# Shaping a nanobody against a Bacillus cereus group protein

A lysine on a helix is the landmark of this site, touched by all three CDR loops of the starting nanobody (VHH). It belongs to the target, Group-specific protein from the Bacillus cereus group, whose sequence here may cover just one domain.

Target sequence: MNNVAIQFDSVIAKINEYKEKLKQDLKEIVLENCKTYGEVDKFLLVQIKDANWNNNHFKIMIIGELKAEFEREKNNLSIK

Starting nanobody: EVQLVESGGGLVQPGGSLTLSCAASGFSVSDYILAWYRQAPGKKRELVAGVFDLGNGYYMDSVKGRFTISRDNAKNSVYLQMNSLRAEDTAVYYCAAASLELDGEDYWGQGTLVTVSS

Structure prediction before any mutation:
């Protein structure tokens, strides 16, 4: 096991912690502004278009992860 | 020819009200998310408010309770009612129509200036 590689990966792990907190904060904004999963999808669509326009690659990645989280929630809803 | 044309901007005192209107031509707004953005001097353009195709509105935090977005699909228009205006609301306001398709064409107006000053 390479000690330098372990040190490097430890720093990367901290970035993932900050990213998860950011996603949670963004999720709260979405839930405050959207009443249905259909509205969530449309809201995030507008956000991804803005990110593409501005070449904001970090925002594109974060929205993609947030979309996946909402899709999992939607797919776990009972039909009954 | 596709157009979005804003109107209703102007000079107003703090605490005052304005109604912005945006009329679309060359396409139907019914299938679009409609929004108002603003850009103050030296700042990035920011979303002010949006209205989903089915009519639910969403707002940036600093305008909640003061601004109301609405759409009238029969008139092919979107509106922004701005109440309790503050100096910080001074900006050029832009109307936008966002396609429900990722690769669909989005449309922008040319902007209307709102100045809030004593």
């Amino acid at each position: 096991m390479n000690n330098v590689a372990i040190q490097f990966d430890s720093v990367i792990a901290k970035i993932n912690e900050y990213k998860e907190k950011l996603k949670q904060d963004l999720k709260e904004i979405v839930l405050e502004n959207c009443k249905t999963y259909g509205e969530v999808d449309k809201f995030l669509l507008v956000q991804i278009k803005d990110a593409n326009w501005n070449n904001n690659h970090f925002k594109i990645m974060i929205i993609g992860e947030l979309k996946a989280e909402f899709e999992r929630e939607k797919n776990n809803l009972s039909i009954k | 020819e596709v157009q979005l044309v804003e109107s209703g901007g102007g000079l107003v005192q703090p605490g005052g009200s304005l109604t912005l209107s945006c009329a679309a031509s060359g396409f139907s707004v019914s299938d679009y998310i409609l929004a108002w953005y603003r850009q103050a001097p030296g700042k990035k353009r920011e979303l002010v408010a949006g209205v989903f195709d089915l009519g639910n509105g969403y707002y940036m935090d600093s305008v909640k309770g003061r601004f109301t977005i609405s759409r009238d699909n029969a008139k092919n228009s979107v509106y922004l009612q701005m109440n309790s205006l503050r100096a910080e609301d001074t900006a050029v306001y832009y109307c936008a129509a966002a396609s429900l398709e990722l690769d669909g064409e989005d449309y922008w107006g040319q902007g209307t200036l709102v100045t809030v000053s004593s």

All structures and changes in binding below come from calculation, not experiment. Numbering runs sequentially along each chain rather than by an antibody scheme. Target residues are always marked "target"; all others are the nanobody's. Each mutant is made from and compared with the current lead, the best design so far.

## CDR2 and the loop beside it

Q: Y58 in CDR2 rests against target N33 and F43, and L100 in CDR3 against target K42. What does Y58->F/L100->D do?

A: Predicted affinity is about the same, so the start remains the current lead. F58 keeps both partners, while D100 leaves target K42 and only grazes target L45. N56 replaces Y59 in hydrogen bonding to target N33. The substitutions could each be neutral or could cancel out.

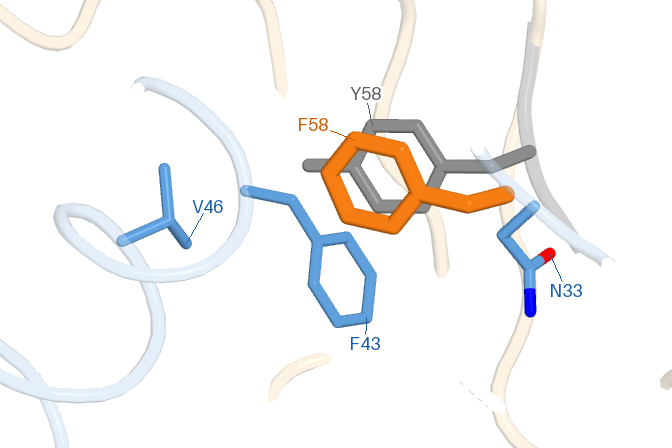
Y58->F beside target N33, F43 and V46, with the old side chain gray, the new one orange and target residues blue. The close-ups each come from a single predicted structure, whose polar contacts are dashed; the discussion ignores those that don't recur across predictions.

Q: L54 has no steady contact with the target, and Y58 touches target N33 and F43. How does L54->T/Y58->F fare?

A: It ranks higher and becomes the current lead. T54 hydrogen bonds to target E39, N56 gains a bond to the backbone of target N33, and F58 keeps the ring contacts. A hydroxyl facing a carboxylate plausibly helps, though neither substitution is tested alone.

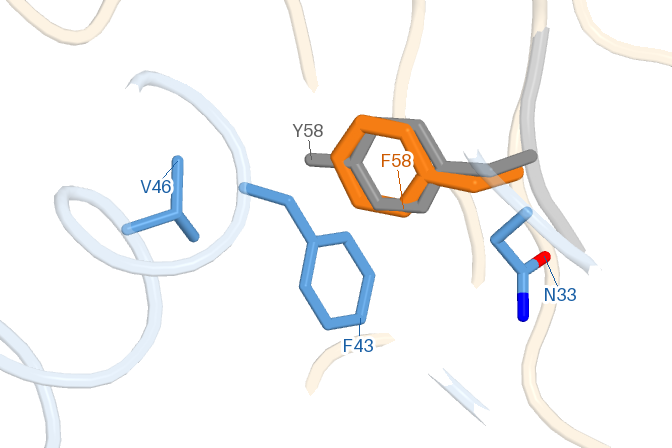
Y58->F with target N33, F43 and V46.

Q: N56 lies against target K35 and E39, hydrogen bonding to target E39 and the backbone of target N33. What follows from N56->S?

A: The rank hardly moves, and N56 stays. Serine keeps only the bond to target E39, and D61 comes near the like-charged target E32. The asparagine's other contacts seem to add little.

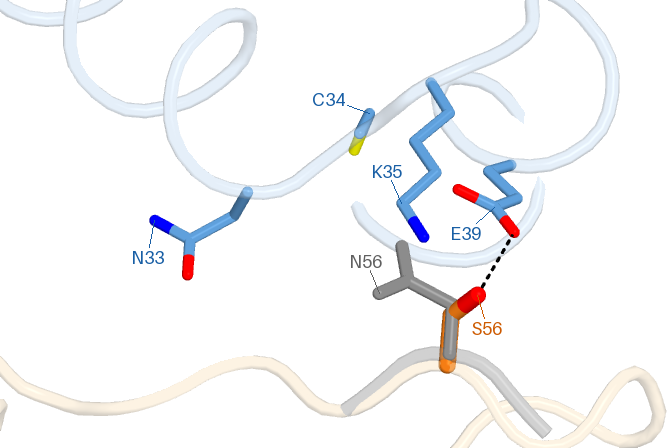
N56->S among target N33, C34, K35 and E39.

## Along the target helix

Q: A98 in CDR3 just brushes target K49. What happens with A98->E?

A: Predicted affinity increases, making this the current lead. E98 lies against target V46, while E101 loses its backbone hydrogen bond to target K49. E98 forms no salt bridge, so the gain may come from its longer side chain covering the valine.

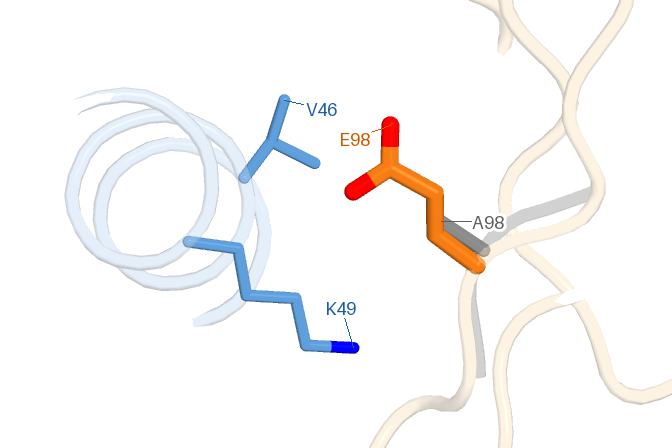
A98->E near target V46 and K49.

Q: D53 in CDR2 forms a salt bridge with target K42. How does D53->W compare?

A: The mutant is a poorer predicted binder. Tryptophan spreads over target G38, E39 and K42, and L100 gains a backbone hydrogen bond to that lysine. But the salt bridge goes, as does the packing of F52, L102 and D106 against target K42, L45 and K49, respectively. Bulk apparently cannot replace the charge pair.

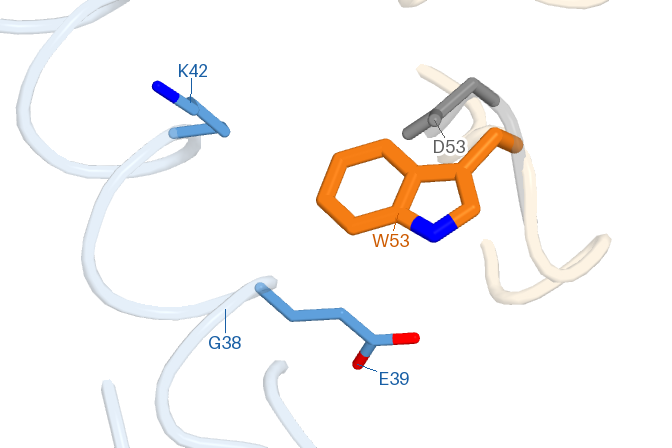
D53->W beside target G38, E39 and K42.

Q: G57 in CDR2 lightly touches target N33, and E98 meets target V46. Where does G57->S/E98->Y rank?

A: It ranks lower, and both substitutions are dropped. S57 has no steady contact, while Y98 reaches target V46 and K49. D53 adds packing against target K42, and E101 regains its backbone bond to target K49. These added contacts do not explain the decline.

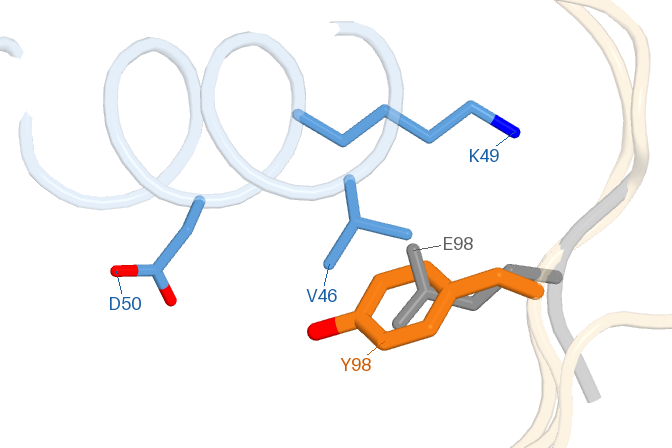
E98->Y with target V46, K49 and D50.

## Around target K42

Q: F52 in CDR2 sits among target C34, E39, K42 and F43. What is the effect of F52->K?

A: The calculation strongly disfavors it and finds no reliable binding arrangement. A flexible, charged chain probably cannot supply the ring's nonpolar surface, and it may also repel target K42.

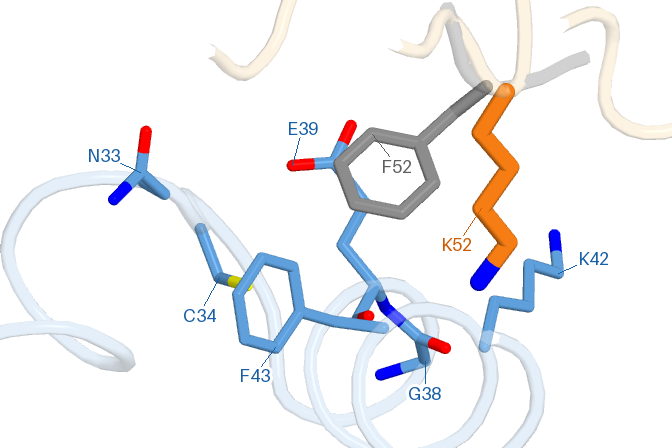
F52->K laid onto the earlier design's pose, with target N33, C34, G38, E39, K42 and F43.

Q: What about F52->N, which puts an uncharged amide among the same neighbors?

A: Predicted affinity decreases sharply, and again the nanobody cannot be placed with confidence. Charge alone therefore seems unlikely to explain the lysine result, since both mutants lack the large hydrophobic ring.

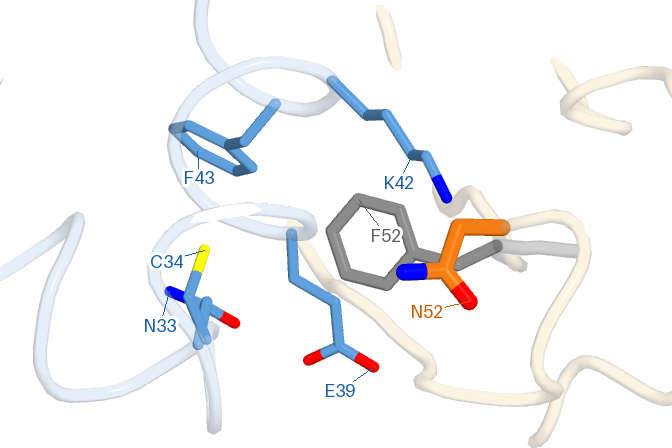
F52->N laid onto the earlier design's pose, with target N33, C34, E39, K42 and F43.

Q: L100 leans on target K42 from CDR3. What does L100->F bring?

A: This is a better predicted binder and the new current lead. F100 still meets target K42, while the S99 side chain and the E101 backbone gain hydrogen bonds to target K49. The flat ring may cover the lysine's hydrocarbon stem better and help seat the loop.

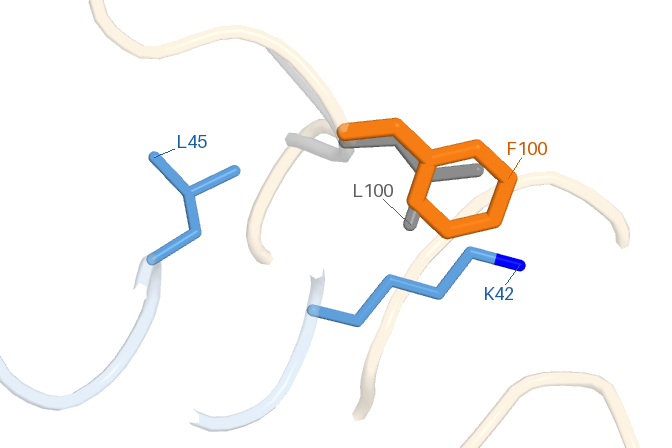
L100->F beside target K42 and L45.

Q: With F100 now against target K42, how does F100->Q fare?

A: The mutant ranks lower. Glutamine still touches the lysine, and K64 gains a salt bridge with target E32, but T54 loses its packing against target E39 and S99 its side-chain bond to target K49. A flexible amide may support this arrangement less well than the ring.

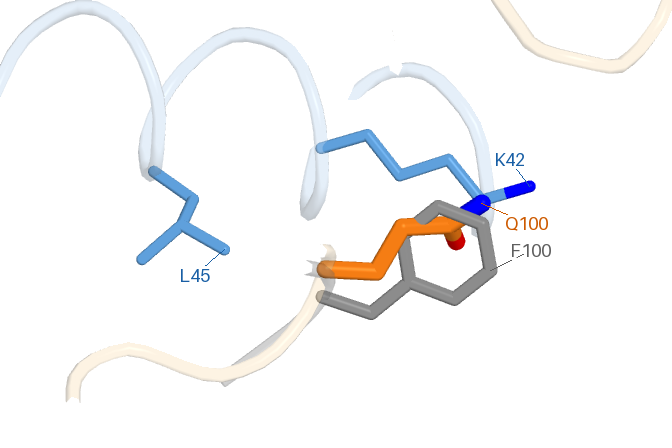
F100->Q with target K42 and L45.

Q: I33 in CDR1 spans target K42 and V46. What happens with its isomer, in I33->L?

A: Predicted affinity decreases greatly. L33 keeps only target V46, and L47, F52 and T54 lose their packing against target V46, C34 and E39, respectively. Both side chains are hydrophobic and equally large, so the position of the branch probably matters to the fit.

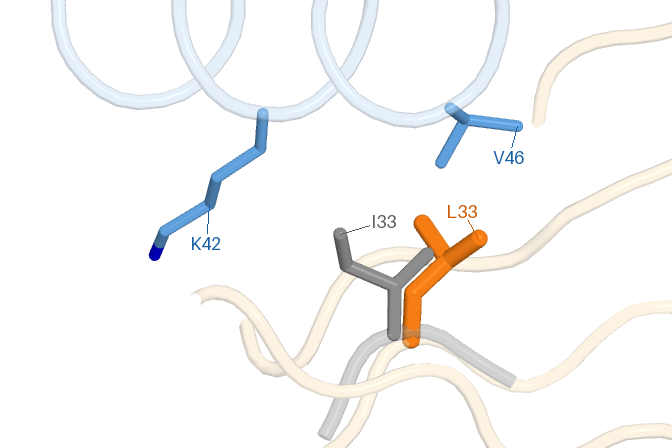
I33->L next to target K42 and V46.

## The aromatic side chains and their neighbors

Q: F58 now touches target N33, F43 and V46, and S99 hydrogen bonds to target K49 through backbone and side chain. What does F58->Y/S99->H do?

A: The pair is disfavored by the calculation. Y58 and L47 lose target V46, and H99 keeps only the backbone bond. E101 loses its bond to target K49, though L102 now touches that lysine. Either substitution could be responsible.

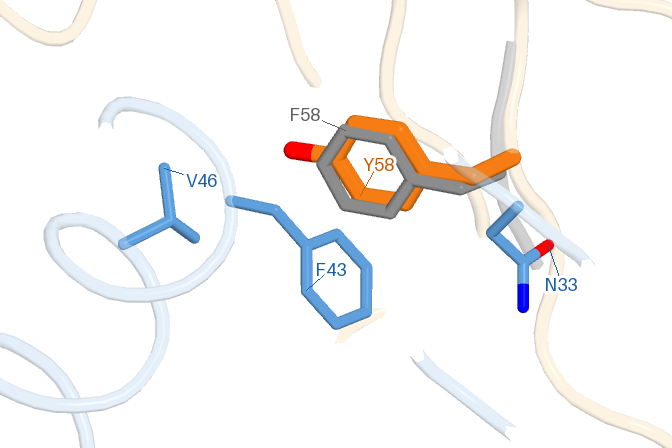
F58->Y beside target N33, F43 and V46.

Q: Starting from those same F58 contacts, how does F58->S compare?

A: It ranks far lower. Serine reaches only target N33. I33 and L47 lose target V46, and framework R45 loses target W53, while G104 gains a backbone bond to target K49. Removing the ring likely uncovers a hydrophobic patch and shifts the nanobody.

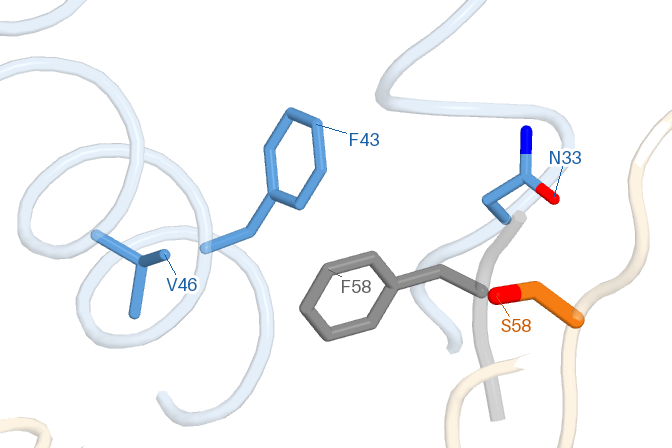
F58->S with target N33, F43 and V46.

Q: F100 rests on target K42. What comes of adding a hydroxyl with F100->Y?

A: Predicted affinity decreases, so F100 stays. Tyrosine keeps the lysine contact, and T54 loses its packing against target E39. The hydroxyl may nudge the fit, but the contacts offer little explanation.

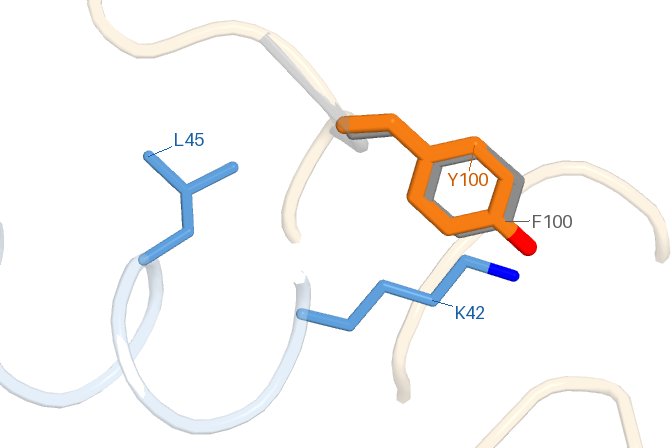
F100->Y near target K42 and L45.

Q: I33 touches target K42 and V46, and F52 touches target C34, E39, K42 and F43. How does I33->L/F52->H fare?

A: It is a far poorer predicted binder, with no dependable model of the complex. I33->L is already costly alone, so this pair says little about histidine.

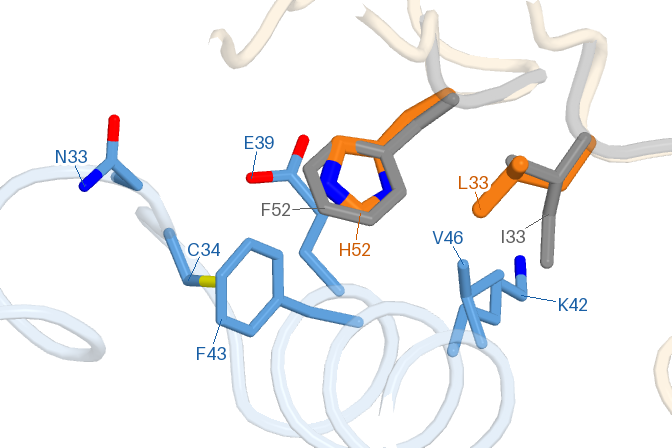
I33->L/F52->H among target N33, C34, E39, K42, F43 and V46.

Q: What does F52->H do alone, in that same cluster of target residues?

A: It too ranks far lower, and its placement is uncertain. Histidine is aromatic but smaller and more polar, which suggests that this spot needs hydrophobic surface as well as a flat shape.

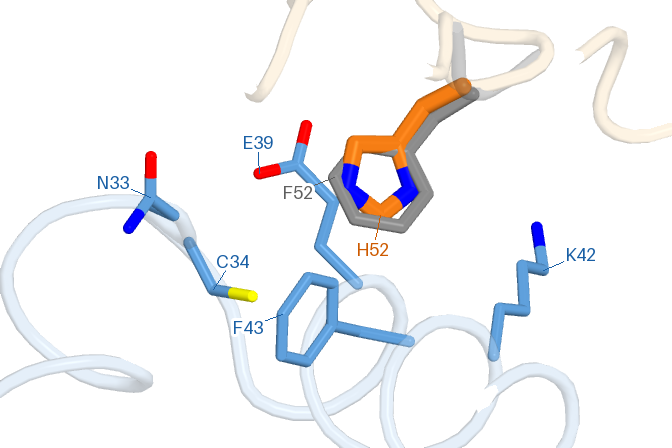
F52->H with target N33, C34, E39, K42 and F43.

## Across CDR3 and CDR2

Q: E101 hydrogen bonds to target K49 through its backbone. What follows from E101->F?

A: Predicted affinity is essentially unchanged, and E101 is retained. F101 keeps the backbone bond, R45 gains a salt bridge with target D50, and S99 loses its side-chain bond to target K49. A backbone contact plausibly leaves the side chain free to vary.

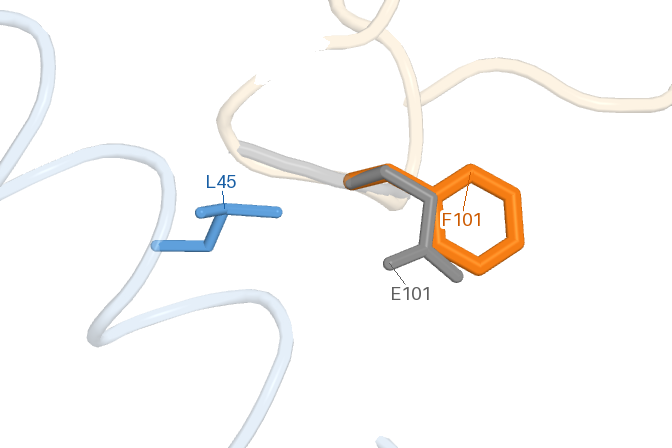
E101->F near target L45.

Q: G57 only skims target N33. Where does G57->S rank by itself?

A: It ranks level with the current lead, which stays. Serine makes the same faint contact, and K44 now touches target N54. This points to E98->Y as the likelier cause of the earlier pair's decline, although position 100 has since changed.

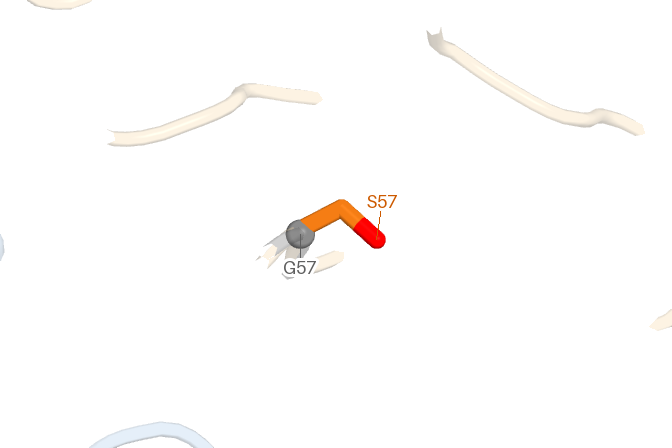
G57->S, with no target residue close enough to draw.

Q: F52 lies among target C34, E39, K42 and F43, and D53 pairs with target K42. What does F52->N/D53->H do?

A: The pair is strongly disfavored by the calculation, and no trustworthy complex emerges. F52->N alone does the same, so the effect of D53->H cannot be separated.

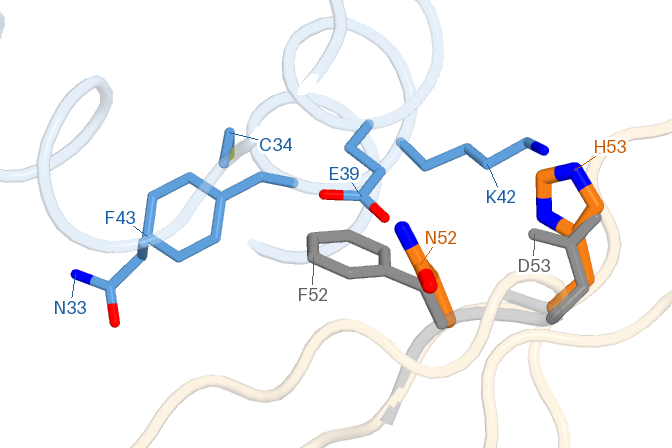
F52->N/D53->H laid onto the earlier design's pose, with target N33, C34, E39, K42 and F43.

## What this target wants from a binder

The best design carries L54->T/Y58->F/A98->E/L100->F. It ranks far higher than the start, and its interface is predicted with confidence.

Final nanobody: EVQLVESGGGLVQPGGSLTLSCAASGFSVSDYILAWYRQAPGKKRELVAGVFDTGNGFYMDSVKGRFTISRDNAKNSVYLQMNSLRAEDTAVYYCAAESFELDGEDYWGQGTLVTVSS

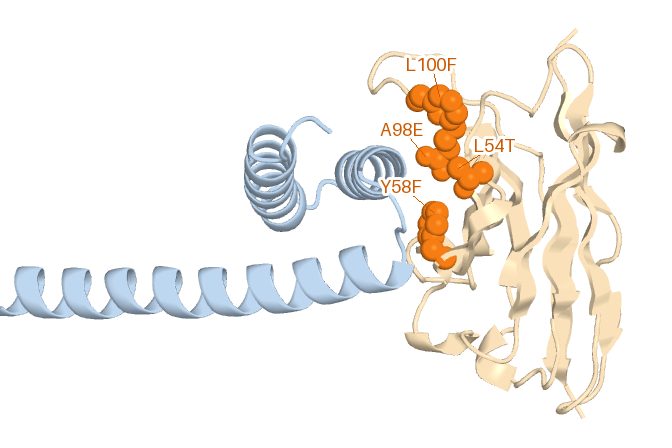
The final complex, with the target pale blue, the nanobody pale orange and side chains that differ from the start as orange spheres.

The predictions favor a closely fitted hydrophobic center over target K42, F43 and V46, made of isoleucine at 33 and phenylalanines at 52 and 58. In CDR3, they favor phenylalanine at 100 against target K42 and glutamate at 98 against target V46.

Polar partners surround this center in the model. D53 pairs with target K42, T54 and N56 hydrogen bond to target E39, and S99 and D106 engage target K49. Positions 56, 57 and 101 each tolerate the one alternative tried.

The predictions argue most strongly against polar or charged residues at 52, serine at 58 and leucine at 33. They also disfavor tryptophan at 53 and glutamine or tyrosine in place of F100. On this surface, even a conservative substitution can lower predicted affinity, and extra contacts do not ensure a higher rank.